The target is a DUF493 domain-containing protein from Flavobacteriaceae: MNQQQEDFFERLKEELDKSTESWPLDYLYKFIVPNDENKIQQIESAFAGSDAKFTTKQSGKGNFISVSIRVMMPDADSIIDKYKQVSSVEGIISL

The starting design is a 67-residue minibinder: EEEEEADEIFFEAAEGEAGPEDMKKLIRKVKRKFRKLLKKGGKGKASRALKIFARVVLRILDALLSS

Folding the sequences together gives this model.
């Protein structure tokens, strides 16, 4: 769904420009994936080598995992690049 | 904390087994919850990041409802 991704990134950049007074920004990613260790590892590897702080939480029924990532991002393009890196994870909800 | 509240909103949507005709109802519910979250999260660094996240989500959901 490349058009939906481009719409998402365009709106994200607009909101970041409106909301951010200074960089770097302490940015919060939240991803919801099926409860699958491989998908969690794929997300974590996209942020390897950074000062990212990871928190995971399992859904009440246990079918999904929320991966929350707090990381200092230097600009809006970098934030978008990470979304693009993670977008290949099958079944991911990146919101 | 507000981050857990955001998790619960998305978990409810994902686990709710929403059908096509229930999708708009779910989207409106999620929008309402994120608007409430924005009102609560007016302080601190964590609140700022969550506010940006929530505003992006609300813009995407508005686009989905207008289709």
């Amino acid at each position: 769904m490349n058009q939906q991704q481009e719409d998402f990134f365009e709106r994200l950049k607009e909101e970041l420009d409106k909301s951010t007074e200074s960089w770097p920004l302490d940015y919060l990613y939240k991803f919801i994936v099926p409860n699958d260790e491989n998908k969690i590892q794929q997300i974590e590897s996209a942020f390897a080598g950074s000062d990212a702080k990871f928190t995971t939480k399992q859904s009440g029924k246990g079918n999904f995992i929320s991966v929350s990532i707090r990381v200092m991002m230097p600009d809006a393009d970098s934030i978008i690049d990470k979304y693009k890196q993670v977008s290949s994870v099958e079944g991911i909800i990146s919101l | 904390e507000e981050e857990e509240e955001a998790d619960e909103i998305f978990f409810e949507a994902a686990e709710g087994e929403a059908g096509p005709e229930d999708m708009k109802k779910l989207i409106r519910k999620v929008k309402r919850k994120f608007r409430k979250l924005l009102k609560k999260g007016g302080k601190g660094k964590a609140s700022r990041a969550l506010k940006i996240f929530a505003r992006v989500v609300l813009r995407i959901l508005d686009a989905l409802l207008s289709s």

The target site combines a helical stretch, including Phe8, Leu12 and Leu16, with strands bearing Leu28, Lys30, Ile32, Lys57, Phe64 and Leu95, and a loop around Asn63. Every structure here is predicted, so each verdict on binding is computed rather than measured.

The starting design has no reliable placement on the target, and so no contacts to consult. What does E3K+F11Y+E17T do in its first helix? It underperforms in silico. The binder remains unplaced, leaving no contacts to explain why.

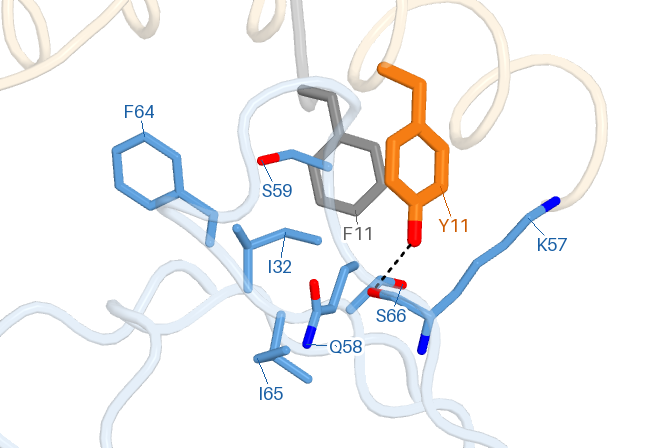
F11Y near target Ile32, Lys57 and Phe64, with the old side chain gray, the new one orange and target residues blue. These views use one predicted model apiece and draw its polar contacts as dashes; the description keeps to bonds found in a majority of the models.

How about E3R+D7Y+R59Y, spanning the first and third helices? This is predicted to be harmful. No convincing pose emerges, and the mutations cannot be judged separately.

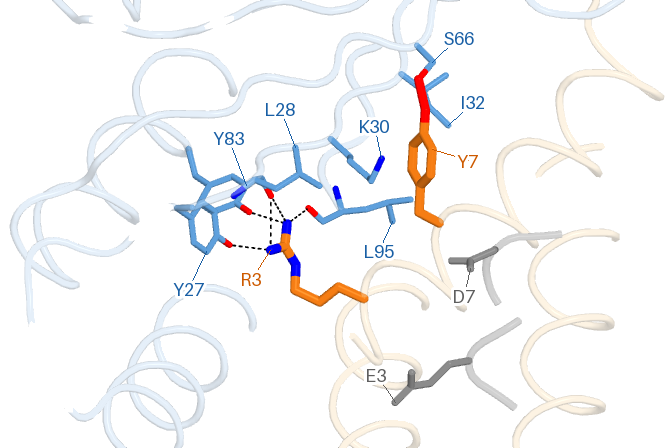
D7Y and E3R near target Leu28, Lys30 and Ile32, with the old binder laid onto the new pose.

What if I52K+F53E+V57I changes three hydrophobic residues of the third helix? The variant underperforms the start in silico. It too lacks a dependable pose, so any cost of swapping nonpolar surface for charge is conjecture.

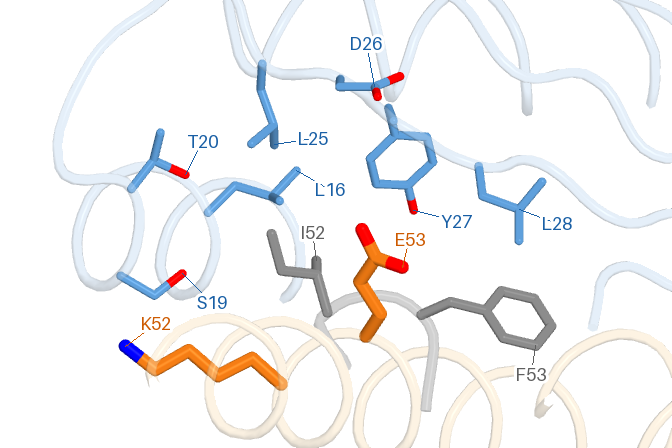
I52K and F53E near target Leu16, Leu25 and Leu28.

And A14T alone, in the first helix? It is predicted to be harmless, but no help. The binding mode stays uncertain, and we keep the starting design.

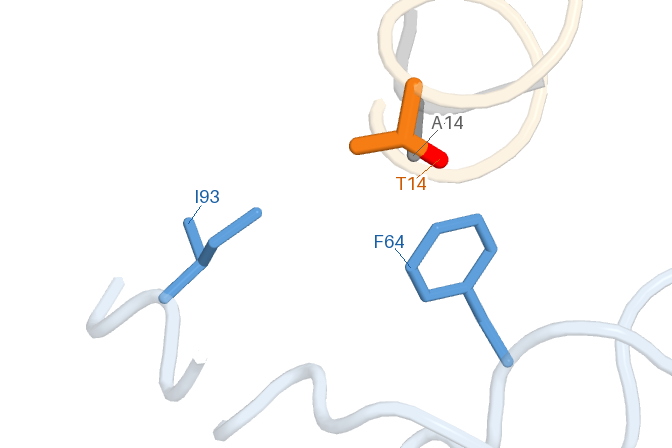
A14T near target Phe64 and Ile93.

What happens with F11L+R59F, one mutation each in the first and third helices? The pair outperforms the start in silico and becomes the best design so far, now confidently placed. Binder Leu11 rests against target Ile32, Lys57, Ser59, Phe64, Ile65 and Ser66, while binder Phe59 meets target Phe8, Arg11 and Leu12. Leucine may fit where a ring is awkward, and phenylalanine probably suits its greasy, positively charged neighbors better than arginine. Either or both could be responsible.

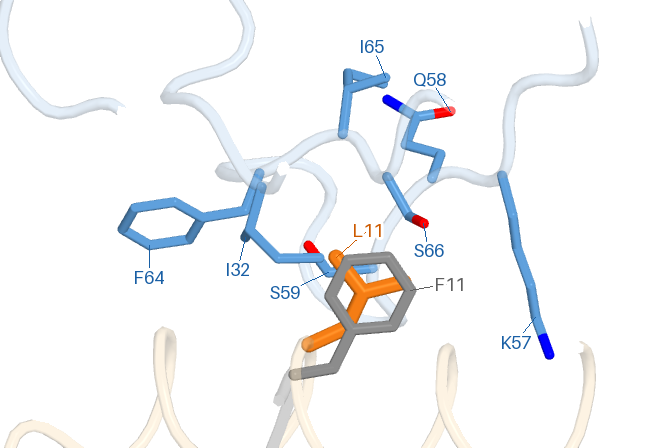
F11L near target Ile32, Lys57, Phe64 and Ser66.

Binder Asp7 lies against target Lys30 and Lys57, forming a salt bridge with Lys30 and a hydrogen bond with Ser66. What follows from D7R? The mutation is predicted to be harmful. The pose becomes uncertain, plausibly because a positive charge now faces the lysines.

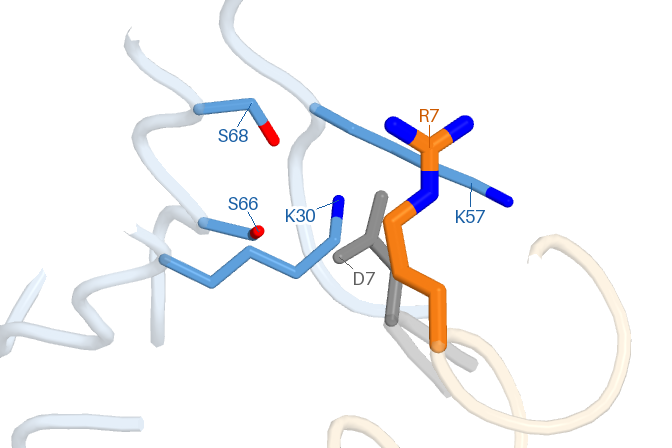
D7R near target Lys30, Lys57 and Ser66.

Binder Phe10 leans on target Ile32 and Leu95. How does F10E fare? It underperforms badly in silico, and no trustworthy pose remains. Although Lys30 is nearby, this spot seems to need nonpolar cover, and burying a carboxylate is costly.

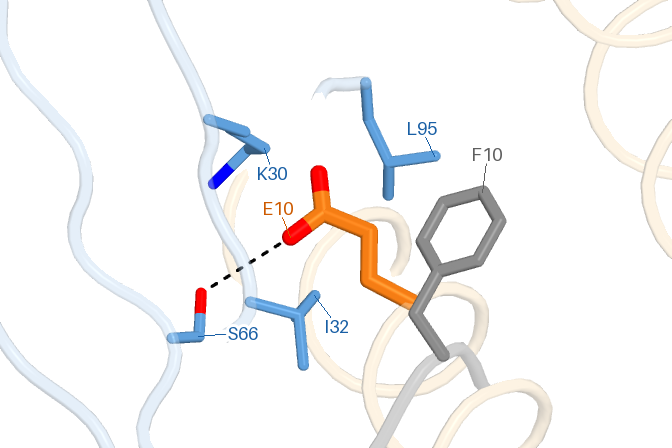
F10E near target Lys30, Ile32 and Leu95.

Consider that same Phe10, along with binder Ala46, which grazes target Arg70, and binder Arg48, which hydrogen-bonds to target Thr20 and Ser22. What does F10L+A46D+R48V bring? It is predicted to be helpful and is carried forward. Leu10 keeps the contacts with Ile32 and Leu95, Asp46 forms a salt bridge with Arg70, and Val48 has no lasting partner. Elsewhere, binder Phe53 and Val57 reach target Leu95, while Asp7 loses its packing against Lys30. The new charge pair and extra nonpolar contact may outweigh the losses, though this round isolates neither.

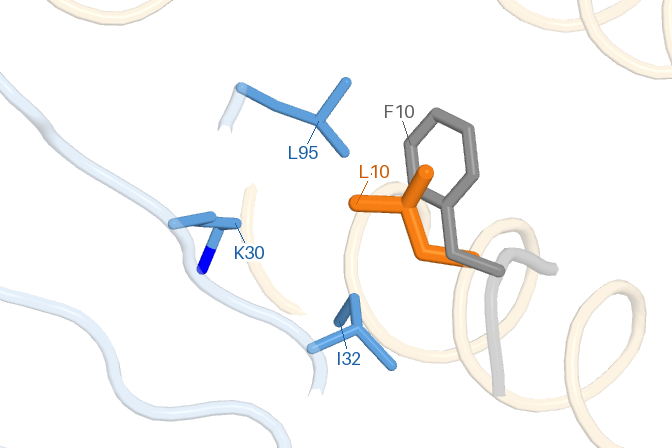
F10L near target Lys30, Ile32 and Leu95.

Binder Leu10 now covers target Ile32 and Leu95, while binder Arg35 and Ser47 make no consistent contact. What should we expect of L10G+R35K+S47P? The predicted harm is large, and the binder loses its defined placement. Glycine removes the nonpolar side chain, and both glycine and proline can destabilize helices, so several causes are possible.

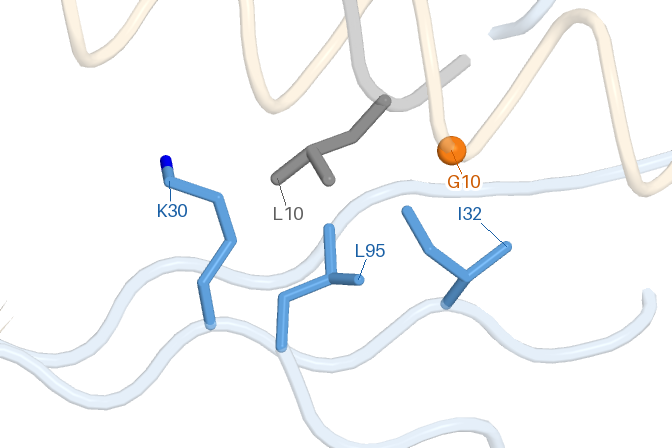
L10G near target Lys30, Ile32 and Leu95.

Binder Leu11 sits in the patch around target Ile32 and Phe64, binder Glu15 hydrogen-bonds to target Ser59 and Asn63, and binder Arg55 brushes target Glu15 and Ser19. Where does L11Y+E15R+R55H lead? In silico it underperforms by a wide margin, with no credible pose. Tyrosine may crowd the patch, consistent with the unplaced designs carrying a ring at 11, but arginine could equally disrupt the hydrogen bonds to the loop.

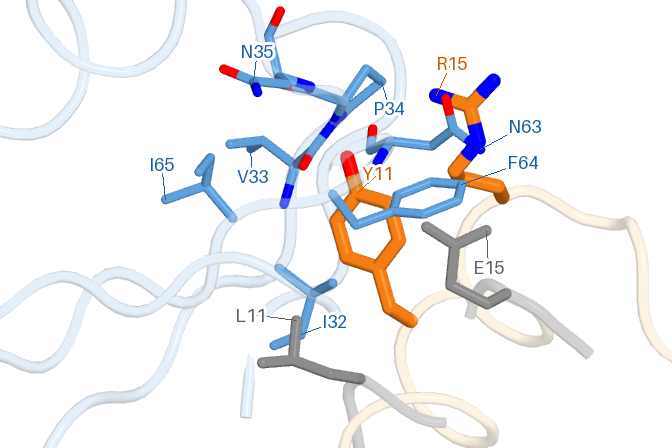
L11Y and E15R near target Ile32, Asn63 and Phe64, with the variant laid onto the earlier design's pose.

Binder Glu3 forms a salt bridge with target Lys30, binder Val56 touches target Leu12, and binder Val57 touches target Leu95. What comes of E3D+V56I+V57A? These mutations are predicted to be helpful, giving a new best design so far. Asp3 keeps the salt bridge and adds a backbone hydrogen bond with Lys30, Ile56 lies against target Glu15 and Leu16, and Ala57 still reaches Leu95. Binder Ala6 and Leu10 also close on Lys30, and Asp7 hydrogen-bonds to target Ser68. Together, the changes probably seat the first helix more snugly.

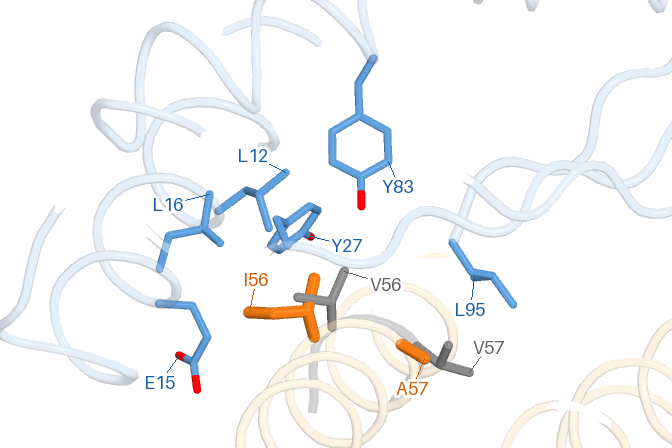
V56I and V57A near target Leu12, Leu16 and Leu95.

Binder Arg55 now pairs with target Glu15 and contacts Lys18 and Ser19, while binder Leu61 rests on target Leu95. How is R55N+L61W received? It is predicted to be very harmful, and confidence in the pose disappears. Asparagine cannot form the salt bridge, and tryptophan may be too bulky beside Leu95.

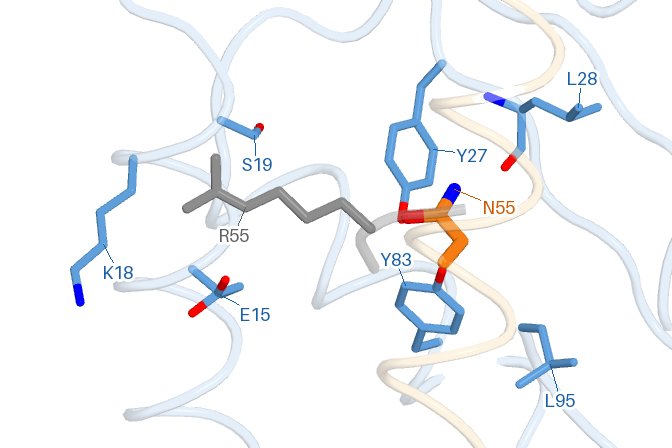
R55N near target Glu15, Lys18 and Ser19, with the variant laid onto the earlier design's pose.

Binder Ala54, in the third helix, has no regular contact with the target. What does A54I do? It outperforms the best design so far in silico and takes its place. Ile54 finds no target partner either, although binder Asp3 gains packing against Lys30. The contacts do not really explain this result; better packing within the binder is one possibility.

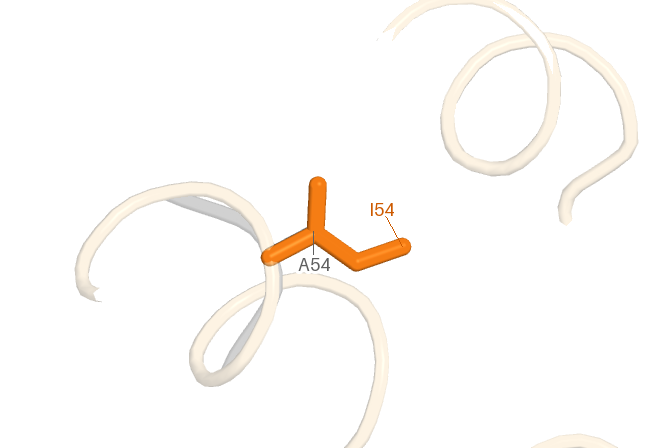
A54I, with no target residue close enough to be drawn.

Binder Ala49 only skims target Asp26, Leu28 and Arg70, whereas binder Phe53 presses on target Leu28, Lys30 and Leu95. What about A49P+F53H? The pair underperforms severely in silico. Pro49 makes little contact, and His53 gains a hydrogen bond to the Leu28 backbone but leaves Leu95. Binder Asp3, Ala6 and Asp7 each lose an interaction, suggesting that the disturbance spreads to the first helix.

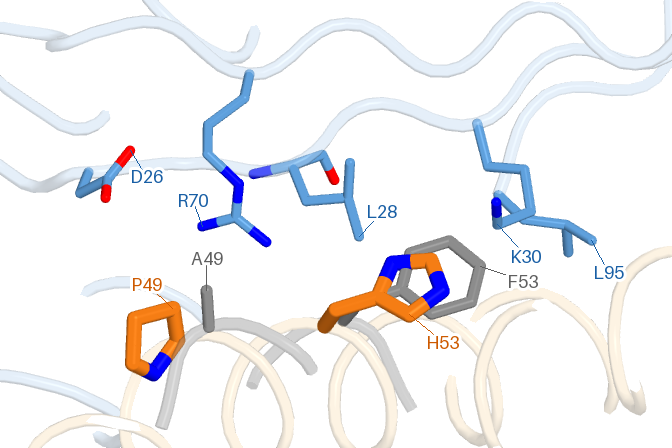
F53H and A49P near target Asp26, Leu28, Arg70 and Leu95.

What does F53H do alone, replacing the ring that spans target Leu28, Lys30 and Leu95? Again the predicted harm is large, so this mutation suffices for such a drop. His53 bonds to the Leu28 backbone and misses Leu95, while binder Asp3 and Ala6 lose contacts with Lys30. A hydrogen bond apparently cannot repay placing a smaller, more polar ring between leucines.

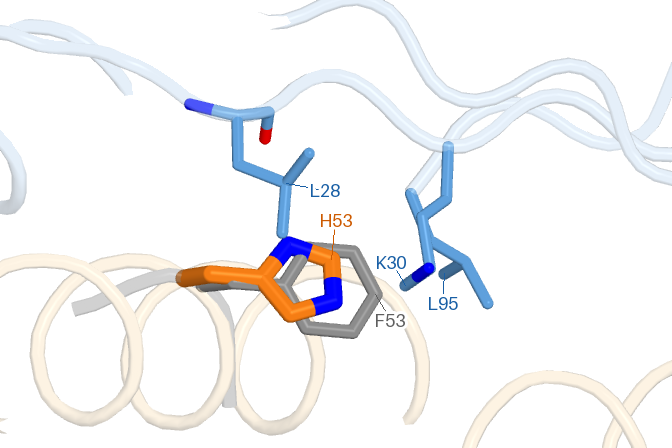
F53H near target Leu28, Lys30 and Leu95.

And A49P alone, where alanine lightly touches target Asp26, Leu28 and Arg70? It is predicted to be harmless, without improving matters, and is not kept. Pro49 settles against Asp26 and Arg70, and binder Arg55 hydrogen-bonds to target Ser19, but Asp46 loses its salt bridge and Asp3 some packing. These may cancel out, and proline is often tolerated near the start of a helix.

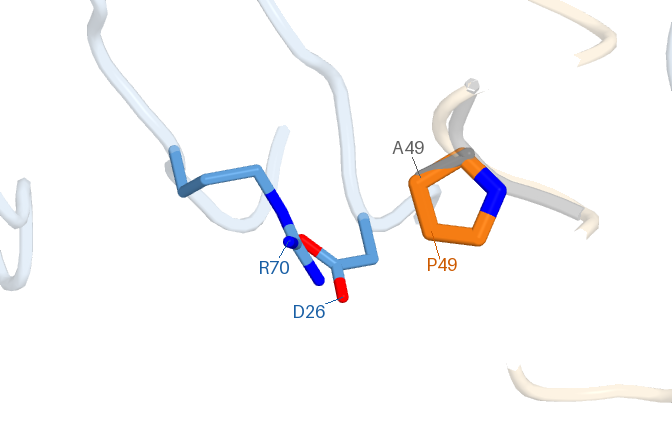
A49P near target Asp26 and Arg70.

Binder Val48 has no stable partner, Phe53 spans target Leu28, Lys30 and Leu95, and binder Ala63 touches target Phe8. What results from V48R+F53H+A63S? It underperforms heavily in silico. Arg48 hydrogen-bonds to target Thr20, Ser63 scarcely reaches Phe8, and Asp3 loses its salt bridge to Lys30. His53 does contact Leu95 this time, so its likely drawback is polarity and fit more than that particular contact.

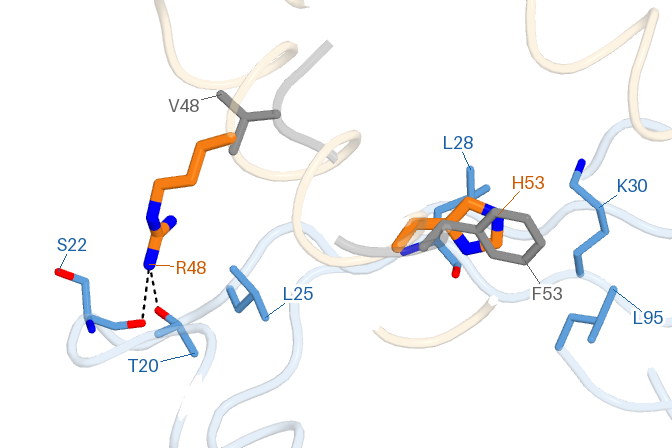
F53H and V48R near target Thr20, Leu28, Lys30 and Leu95.

The best design overall, which far outperforms the start in silico, carries E3D+F10L+F11L+A46D+R48V+A54I+V56I+V57A+R59F: EEDEEADEILLEAAEGEAGPEDMKKLIRKVKRKFRKLLKKGGKGKDSVALKIFIRIALFILDALLSS

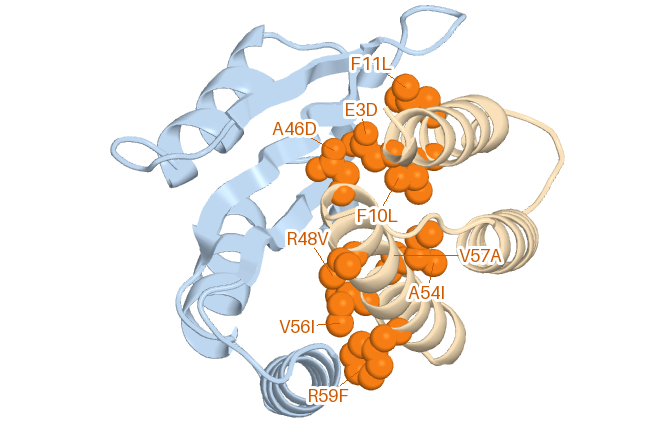
The whole final complex, with the target pale blue, the binder pale orange and side chains that differ from the start as orange spheres.

What, then, does this target want? On the binder's first helix, the predictions favor acidic residues at 3, 7 and 8 facing target Lys30 and Lys57, leucines at 10 and 11 over target Ile32, Leu95 and Phe64, and glutamate at 15 bonding to target Ser59 and Asn63. On the third helix, they favor Phe53 between target Leu28 and Leu95, Ile56 against target Leu16, and Phe59 against target Phe8 and Leu12, with nonpolar support from binder positions 52, 57, 60, 61 and 63. Binder Asp46 pairs with target Arg70, and Ile54 is favored for reasons that remain unclear.

The clearest things to avoid, each predicted to be harmful on its own, are arginine at binder position 7, glutamate at 10 and histidine at 53. Glycine at 10, tyrosine at 11, arginine at 15, replacing Arg55 and tryptophan at 61 are also suspect, though they appear only alongside other mutations.